# Side-chain changes in a nanobody modelled against ribonuclease H

The target is ribonuclease H.

Target sequence: MKPHQLFTDGGARGNPGPAGAGAILRAPDGTELEAISAYLGEMTNNQAEYRALLLGLQAAIDNDVRELEVCMDSELIVKQMKGEYKVKNPGMKELYQEAKVLVAKFDVINFTHIRREFNSDADLLVNQAIDAHI

Starting nanobody, numbered sequentially along the chain: QVQLQESGGGLVQAGGSLRLSCAASGRTTNNLLFGWFRQAPGKEREFVAAVFWATGAAYNADSVKGRFTISRDNAKNTVSLQMNSLKPEDTAVYYCAAQRLNTDESGEIDYWGQGTQVTVSS

Modelled complex:
Amino acid sequence: MKPHQLFTDGGARGNPGPAGAGAILRAPDGTELEAISAYLGEMTNNQAEYRALLLGLQAAIDNDVRELEVCMDSELIVKQMKGEYKVKNPGMKELYQEAKVLVAKFDVINFTHIRREFNSDADLLVNQAIDAHI
Amino acid sequence: QVQLQESGGGLVQAGGSLRLSCAASGRTTNNLLFGWFRQAPGKEREFVAAVFWATGAAYNADSVKGRFTISRDNAKNTVSLQMNSLKPEDTAVYYCAAQRLNTDESGEIDYWGQGTQVTVSS
């Protein structure tokens, strides 16, 4: 059985700095269903990663996805979402809690850390969002 | 732990097809993400396609969408790339690669093959 796939990436030019979000939702056969490229304003890299995750999760929900594999190149956030790391930073904790609310809407959801090279299309969307704004 | 060996590269005319194969030897774990990457002369190496070994779930880069298909064969421990409707722009050295999933990491891909040349003539 193959779930839908969500690829997210977020980043800032500076930490904090101008930030963007990239998200790609794919059907189980790999067909792209939706792509998001969004400028986020000024924030830290980790805040941008969470914002990208929130946008991607909402897109999956809006597409009636019930079983989802989430792939990110942020090991920290993947471990936080898996319950392996505690989220102590107040700003990050708020975003984490928002993500958990969305996660609860899926029947099956898993988080997988992938290397940056495997996430290049999402990374491109981040850079496009930032470049288009500045 | 895992050694990757590509085969199937060569010279082909535009519009043609090739099938690349990557033989994986060593461990038999299901916790790998396999991919194909390519590097044309004077360009950076770019992602082409990936497949999760455990599930067979796959995805492609936009640049090859609809033309290339990655697959894996559990019994033969191989990953293949079927390349159809080839264009001169697809000319590159193609590398098989794999990452371990759910491990501590350096941020680099764990295993790389030696590469196989694909040349598409117009």

All structures and binding effects described here are computed, and none has been measured.

## Variant 1: Gly107Thr

Gly107Thr, in the nanobody's CDR3, leaves predicted binding essentially unchanged. The glycine has no stable contact with the target, and threonine only grazes target Arg115 and Glu117. Nanobody Asn60 also gains a backbone hydrogen bond to target Arg26, with no evident benefit. The starting design remains the current lead.

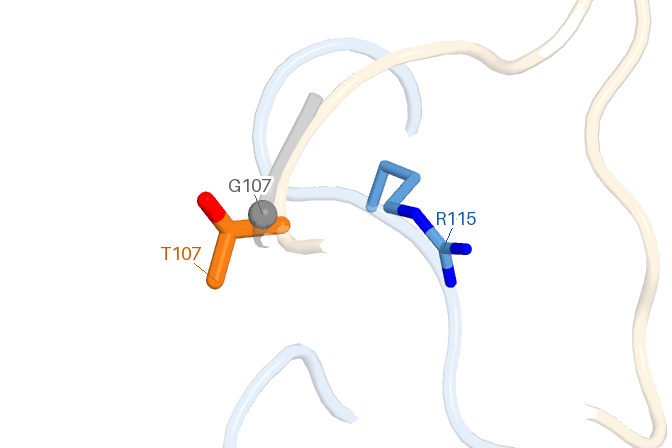
Gly107Thr beside target Arg115, with the old side chain in gray, the new one in orange and target residues in blue. Here and below, any dashes link polar atoms that lie close in one sampled model; the text follows the consensus of the predictions, so the two can differ.

## Variant 2: Gly35Ile, Ala50Leu, Ile109Pro and Asp110Ala

With Gly35Ile in CDR1, Ala50Leu in CDR2, and Ile109Pro and Asp110Ala in CDR3, the variant underperforms badly in silico. No reliable bound arrangement emerges. In the current lead, Ala50 rests against target Phe118 and Gly35 lies at its edge, so larger side chains may crowd that ring. Alanine also cannot keep the salt bridge from Asp110 to target Arg115, and proline restricts the backbone. These effects cannot be separated here, and none of the changes is kept.

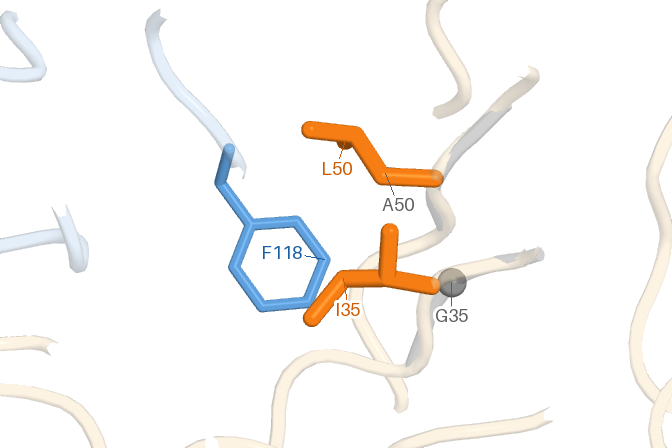
Ala50Leu and Gly35Ile around target Phe118, with the variant superimposed on the current lead's pose.

## Variant 3: Glu105Gly

Glu105Gly in CDR3 is computed to be about neutral. The glutamate has no persistent partner, and glycine comes only into marginal contact with target Glu75. The acidic side chain appears dispensable, but its removal alone offers no clear advantage and is not adopted.

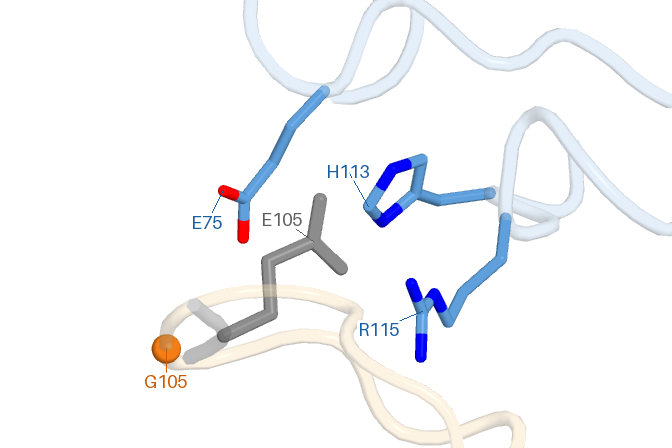
Glu105Gly near target Glu75, His113 and Arg115.

## Variant 4: Asp104Glu

Predicted binding stays about the same with Asp104Glu in CDR3. Aspartate makes no lasting contact, whereas the longer glutamate forms a salt bridge with Lys79 on a target helix. Exposed ion pairs often contribute little because water competes for both charges, which may be the case here. Asp104 is retained.

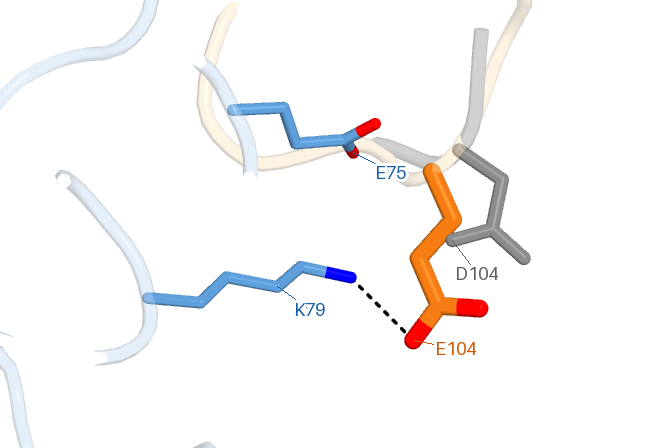
Asp104Glu with target Glu75 and Lys79.

## Variant 5: Phe52Tyr

Phe52Tyr in CDR2 produces a large predicted loss. Phenylalanine lies against Cys71 on a target strand, while tyrosine only brushes target Gln5, Phe7, Cys71 and Ile114. The added hydroxyl finds no hydrogen-bond partner on the target and may unsettle the ring in this largely nonpolar patch. The current lead stands.

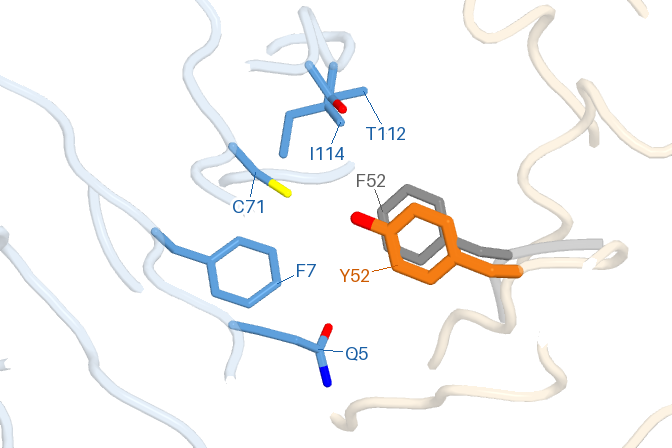
Phe52Tyr among target Gln5, Phe7, Cys71, Thr112 and Ile114.

## Variant 6: Ala57Phe, Thr103Lys, Glu105Gly and Glu108Gly

Ala57Phe in CDR2, combined with Thr103Lys, Glu105Gly and Glu108Gly in CDR3, outperforms the current lead in silico. Ala57 only skims target Lys2 and Gln5. The broad ring of Phe57 covers target Gln5, Phe7 and Arg26 on the strands and reaches Pro28 and Gly30 in a loop.

In CDR3, Gly105 makes backbone hydrogen bonds to target Glu75 and Arg115, and Gly108 makes one to Arg115, which Glu108 only grazed. Lys103, replacing a threonine with no stable contact, lightly touches target Glu75. Two contacts are lost: nanobody Leu101 with target Thr112, and the salt bridge from nanobody Asp110 to target Arg115.

Wider packing and a more pliable, less acidic loop are plausible reasons for the gain. No single change can be credited, however, and Glu105Gly was neutral alone. All four are carried forward in the new current lead.

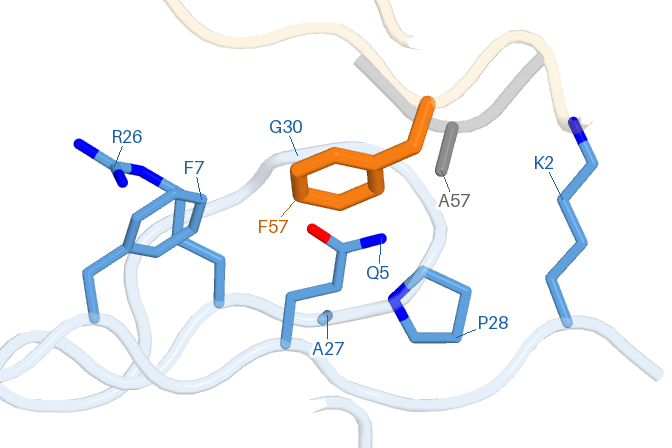
Ala57Phe with target Lys2, Gln5, Phe7, Arg26, Ala27, Pro28 and Gly30.

## Variant 7: Leu33Ile, Phe52Val, Phe57Leu and Asp110Leu

Leu33Ile in CDR1, Phe52Val and Phe57Leu in CDR2, and Asp110Leu in CDR3 together reduce predicted binding. Ile33 keeps target Phe118 but loses Ile114, and Val52 lacks even the light contacts of phenylalanine. Leu57 shifts toward target Lys2 and Pro3, keeping only Gln5 from the patch that Phe57 covers.

Leu110 does settle against target Arg115 and Phe118, and other contacts are both gained and lost. On balance, removing two aromatic rings may cost more than the new contacts return. The set is discarded.

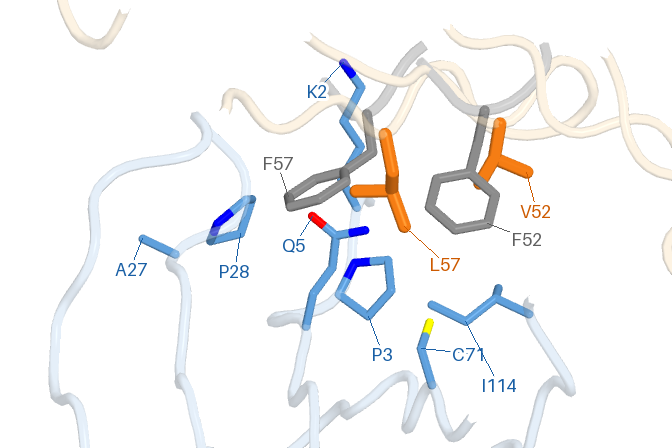
Phe57Leu and Phe52Val with target Lys2, Pro3, Gln5, Ala27, Pro28, Cys71 and Ile114.

## Variant 8: Arg100Asp

Arg100Asp in CDR3 improves predicted binding. Neither residue has a stable contact with the target, so the contacts do not explain the result. The charge reversal could act indirectly, through loop shape or longer-range electrostatics. This variant becomes the current lead.

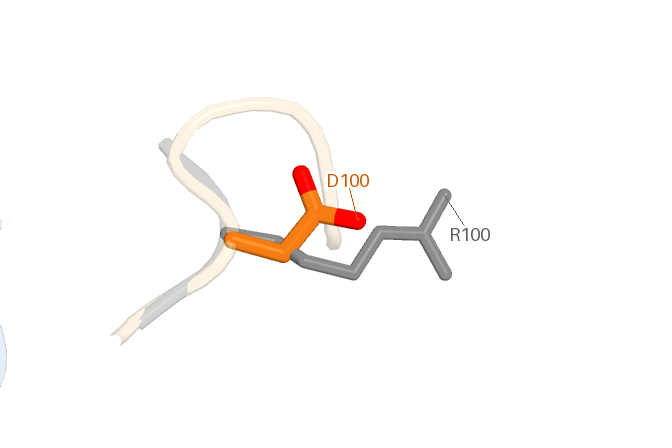
Arg100Asp, with no target residue near enough to be drawn.

## Variant 9: Leu33Met, Tyr59Trp, Leu101Glu and Gly105Ser

The combination of Leu33Met in CDR1, Tyr59Trp in CDR2, and Leu101Glu and Gly105Ser in CDR3 is computed to be strongly unfavorable. Met33 preserves the contacts of leucine. Trp59 keeps the hydrogen bond to the backbone of target Phe118 and the contact with Phe7, but trades Arg26 for Ile114. Glu101 gives up the contact that leucine makes with target Thr112 in the current lead, and Ser105 bonds to target Arg115 instead of Glu75.

Nanobody Phe57 also loses target Arg26 and Gly30, and nanobody Asp104 loses a salt bridge to target Lys79, although new contacts appear elsewhere. The bulkier tryptophan may displace CDR2, but its effect is not isolated. None of the changes is retained.

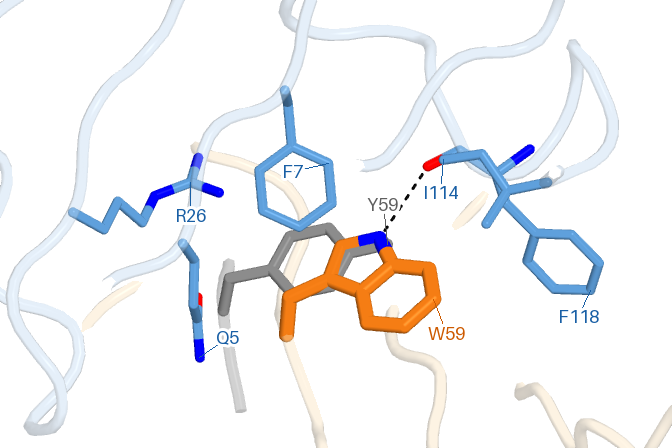
Tyr59Trp with target Gln5, Phe7, Arg26, Ile114 and Phe118.

## Variant 10: Phe52Tyr

Introduced into the current lead, Phe52Tyr makes the nanobody less likely to bind, by the model. Here Phe52 only lightly touches target Gln5, Phe7, Cys71 and Ile114, and tyrosine keeps all of these but Phe7. So small a difference explains little, though the result agrees with variant 5 in disfavoring the hydroxyl. Phe52 stays.

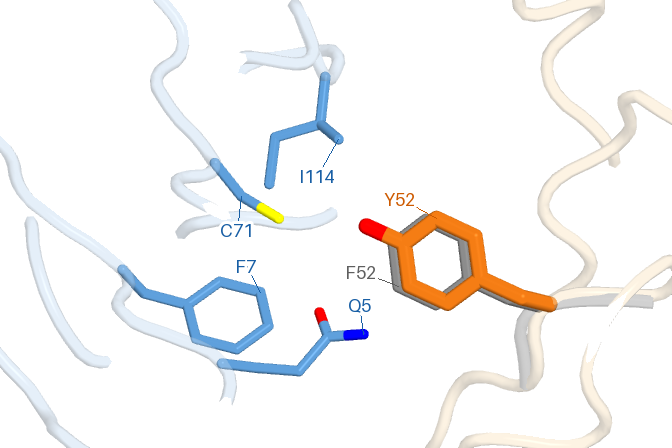
Phe52Tyr beside target Gln5, Phe7, Cys71 and Ile114.

## Variant 11: Phe52Leu

Predicted binding falls sharply with Phe52Leu. Leucine holds none of the ring's light contacts with target Gln5, Phe7, Cys71 and Ile114, so hydrophobicity alone seems insufficient. Together with the tyrosine and valine variants, this suggests that the position needs the size and flat, nonpolar shape of phenylalanine. The change is dropped.

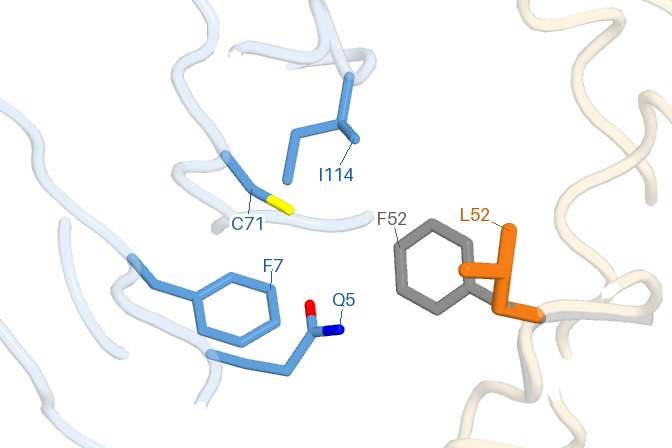
Phe52Leu beside target Gln5, Phe7, Cys71 and Ile114.

## Variant 12: Leu33Ile, Phe57Tyr, Gly105Asn and Gly108Phe

A large predicted loss follows Leu33Ile in CDR1, Phe57Tyr in CDR2, and Gly105Asn and Gly108Phe in CDR3. Ile33 again loses target Ile114. Tyr57 hydrogen-bonds to target Gln5 and the backbone of Ala27 and contacts Lys2, but leaves Phe7, Arg26 and Gly30. Asn105 keeps the backbone bond to target Glu75 and adds contacts with His113 and Arg115, while Phe108 loses the backbone bond to Arg115.

The new hydrogen bonds apparently do not make up for what is lost, though the cost cannot be assigned to one change. The current lead is kept.

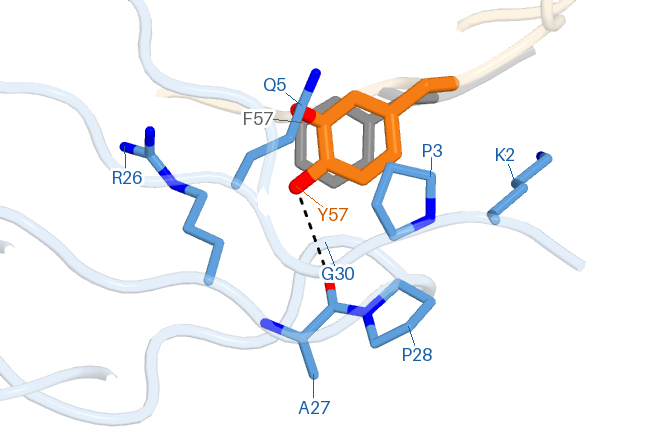
Phe57Tyr with target Lys2, Pro3, Gln5, Arg26, Ala27, Pro28 and Gly30.

## Variant 13: Asp110Trp

Asp110Trp in CDR3 underperforms by a wide margin in silico. In the current lead, Asp110 once more forms a salt bridge with target Arg115. Tryptophan replaces it with packing against target Arg115, Glu117 and Phe118, while nanobody Ile109 loses its hold on the latter two. The large ring seems to take its neighbor's place while also sacrificing the ion pair. Asp110 is retained.

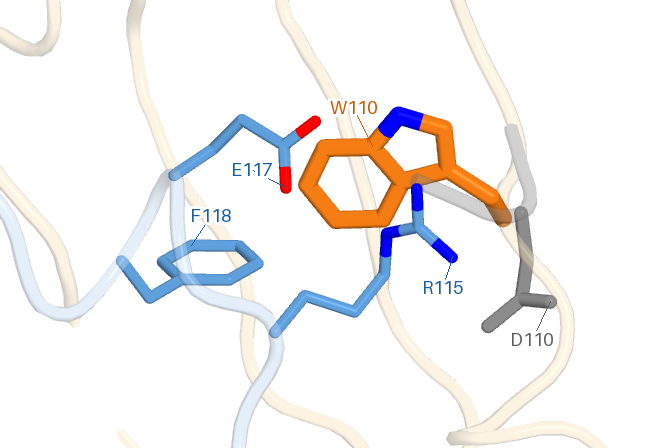
Asp110Trp with target Arg115, Glu117 and Phe118.

## Variant 14: Ala50Val, Ala97Met, Ser106His and Ile109Arg

With Ala50Val in CDR2 and Ala97Met, Ser106His and Ile109Arg in CDR3, the nanobody is much less likely to bind, by the model. Its position on the target becomes uncertain, so only the earlier contacts offer clues. Ala97 has no stable contact, and Ser106 only skims target Glu75 and Arg115. Valine at 50 may crowd target Phe118. Arginine at 109 puts a positive charge where isoleucine lies against target Arg115, Glu117 and Phe118. Either could contribute, and the whole set is left behind.

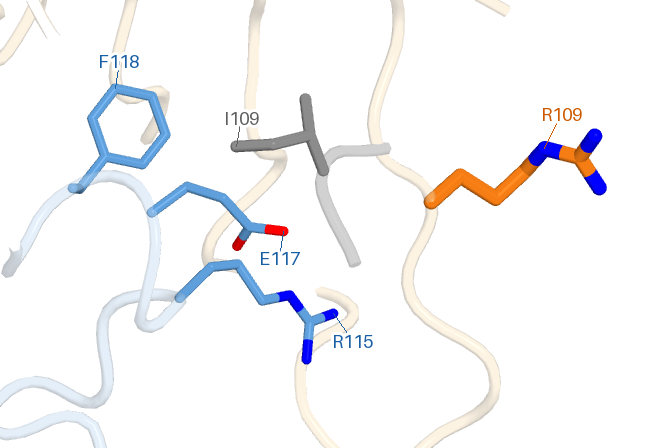
Ile109Arg near target Arg115, Glu117 and Phe118, with the variant superimposed on the current lead's pose.

## Variant 15: Asn102Arg

Asn102Arg in CDR3 has no appreciable effect on predicted binding. Asn102 hydrogen-bonds to target Lys82 in the starting design, but has no stable partner in the current lead, and arginine finds none either. The position appears to tolerate a long, charged side chain without benefit. The change is not adopted.

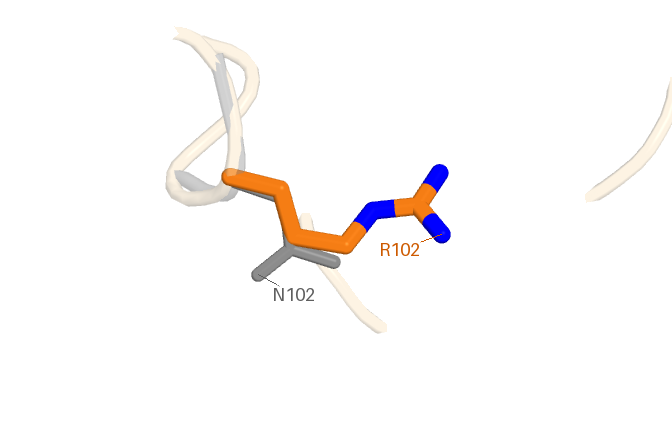
Asn102Arg, with no target residue within drawing distance.

## Variant 16: Ala58Val, Tyr59Pro, Leu101Ile and Gly108Ser

Predicted binding is greatly reduced by Ala58Val and Tyr59Pro in CDR2 together with Leu101Ile and Gly108Ser in CDR3. The model yields no dependable complex. Proline can reproduce neither the aromatic packing of Tyr59 against target Phe7 and Arg26 nor its hydrogen bond to the Phe118 backbone, making it a plausible cause. The other changes may also matter, since Ala58 borders target Gly30, Leu101 contacts target Thr112 and Gly108 bonds to target Arg115. The current lead is unchanged.

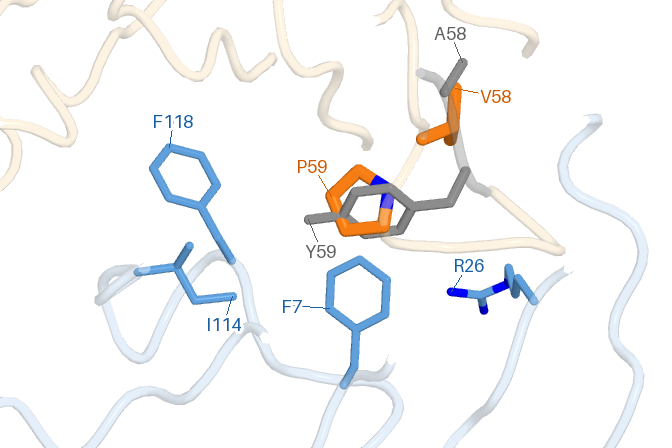
Tyr59Pro and Ala58Val with target Phe7, Arg26, Ile114 and Phe118.

## Variant 17: Gly35Ile

On its own, Gly35Ile in CDR1 is computed to be highly unfavorable. As in variant 2, no convincing bound arrangement is found. Glycine makes only faint contact with target Phe118, so its value probably lies in the room it leaves. A branched side chain may block that ring or disturb the nanobody residues around it. Gly35 is kept.

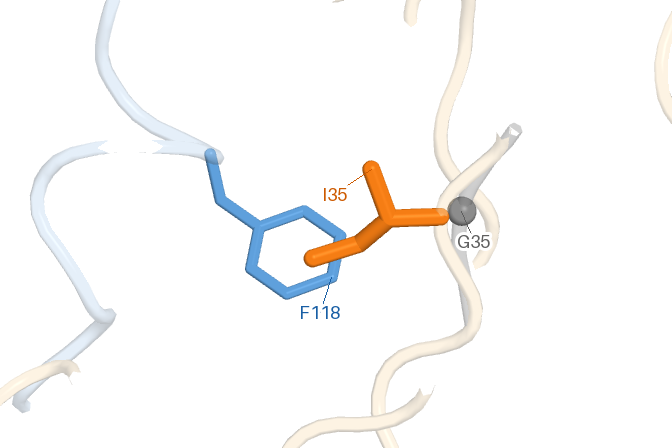
Gly35Ile beside target Phe118, with the variant superimposed on the current lead's pose.

## The resulting design

The best design overall is variant 8, which carries Ala57Phe, Arg100Asp, Thr103Lys, Glu105Gly and Glu108Gly. It outperforms the starting nanobody in silico, and its interface is modelled with confidence.

Final sequence: QVQLQESGGGLVQAGGSLRLSCAASGRTTNNLLFGWFRQAPGKEREFVAAVFWATGFAYNADSVKGRFTISRDNAKNTVSLQMNSLKPEDTAVYYCAAQDLNKDGSGGIDYWGQGTQVTVSS

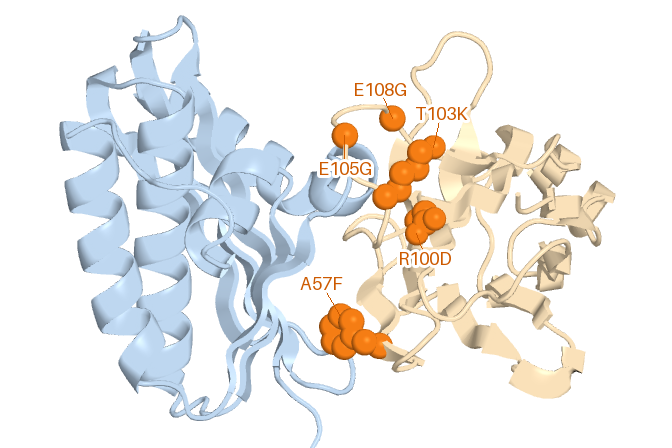
The whole final complex, with the target in pale blue, the nanobody in pale orange and the side chains that differ from the start as orange spheres.

## What the predictions favor against this target

The interface centers on target Phe118, which is surrounded by nanobody Leu33, Phe37, Phe47, Ala50, Gln99 and Ile109. The predictions favor a mostly nonpolar lining here, with glycine at 35 leaving room for the ring. Alanine at 50 and leucine at 33 also look safest, although they were changed only in combinations.

Across the target's strands, the favored side chains are aromatic. Nanobody Phe52 sits near target Cys71 and Ile114, and is predicted to do better than tyrosine or leucine. Phe57 spans the patch from target Gln5 and Phe7 to Arg26, Pro28 and Gly30, while Tyr59 combines packing with a hydrogen bond to the target Phe118 backbone. The evidence for 57 and 59 comes from grouped changes.

Around target Arg115, the preferred design uses nanobody Asp110 for a salt bridge, Gln99 for hydrogen bonds to the target backbone, and glycines at 107 and 108 for close backbone contacts. Nanobody Gly105 bonds similarly to target Glu75. Aspartate is favored over arginine at nanobody position 100, for reasons the contacts do not reveal.

The predictions argue against bulk at 35 and 110, against replacing Phe52, and against trading established packing for extra hydrogen bonds. A new contact at the edge of the site, even a salt bridge, need not improve predicted binding.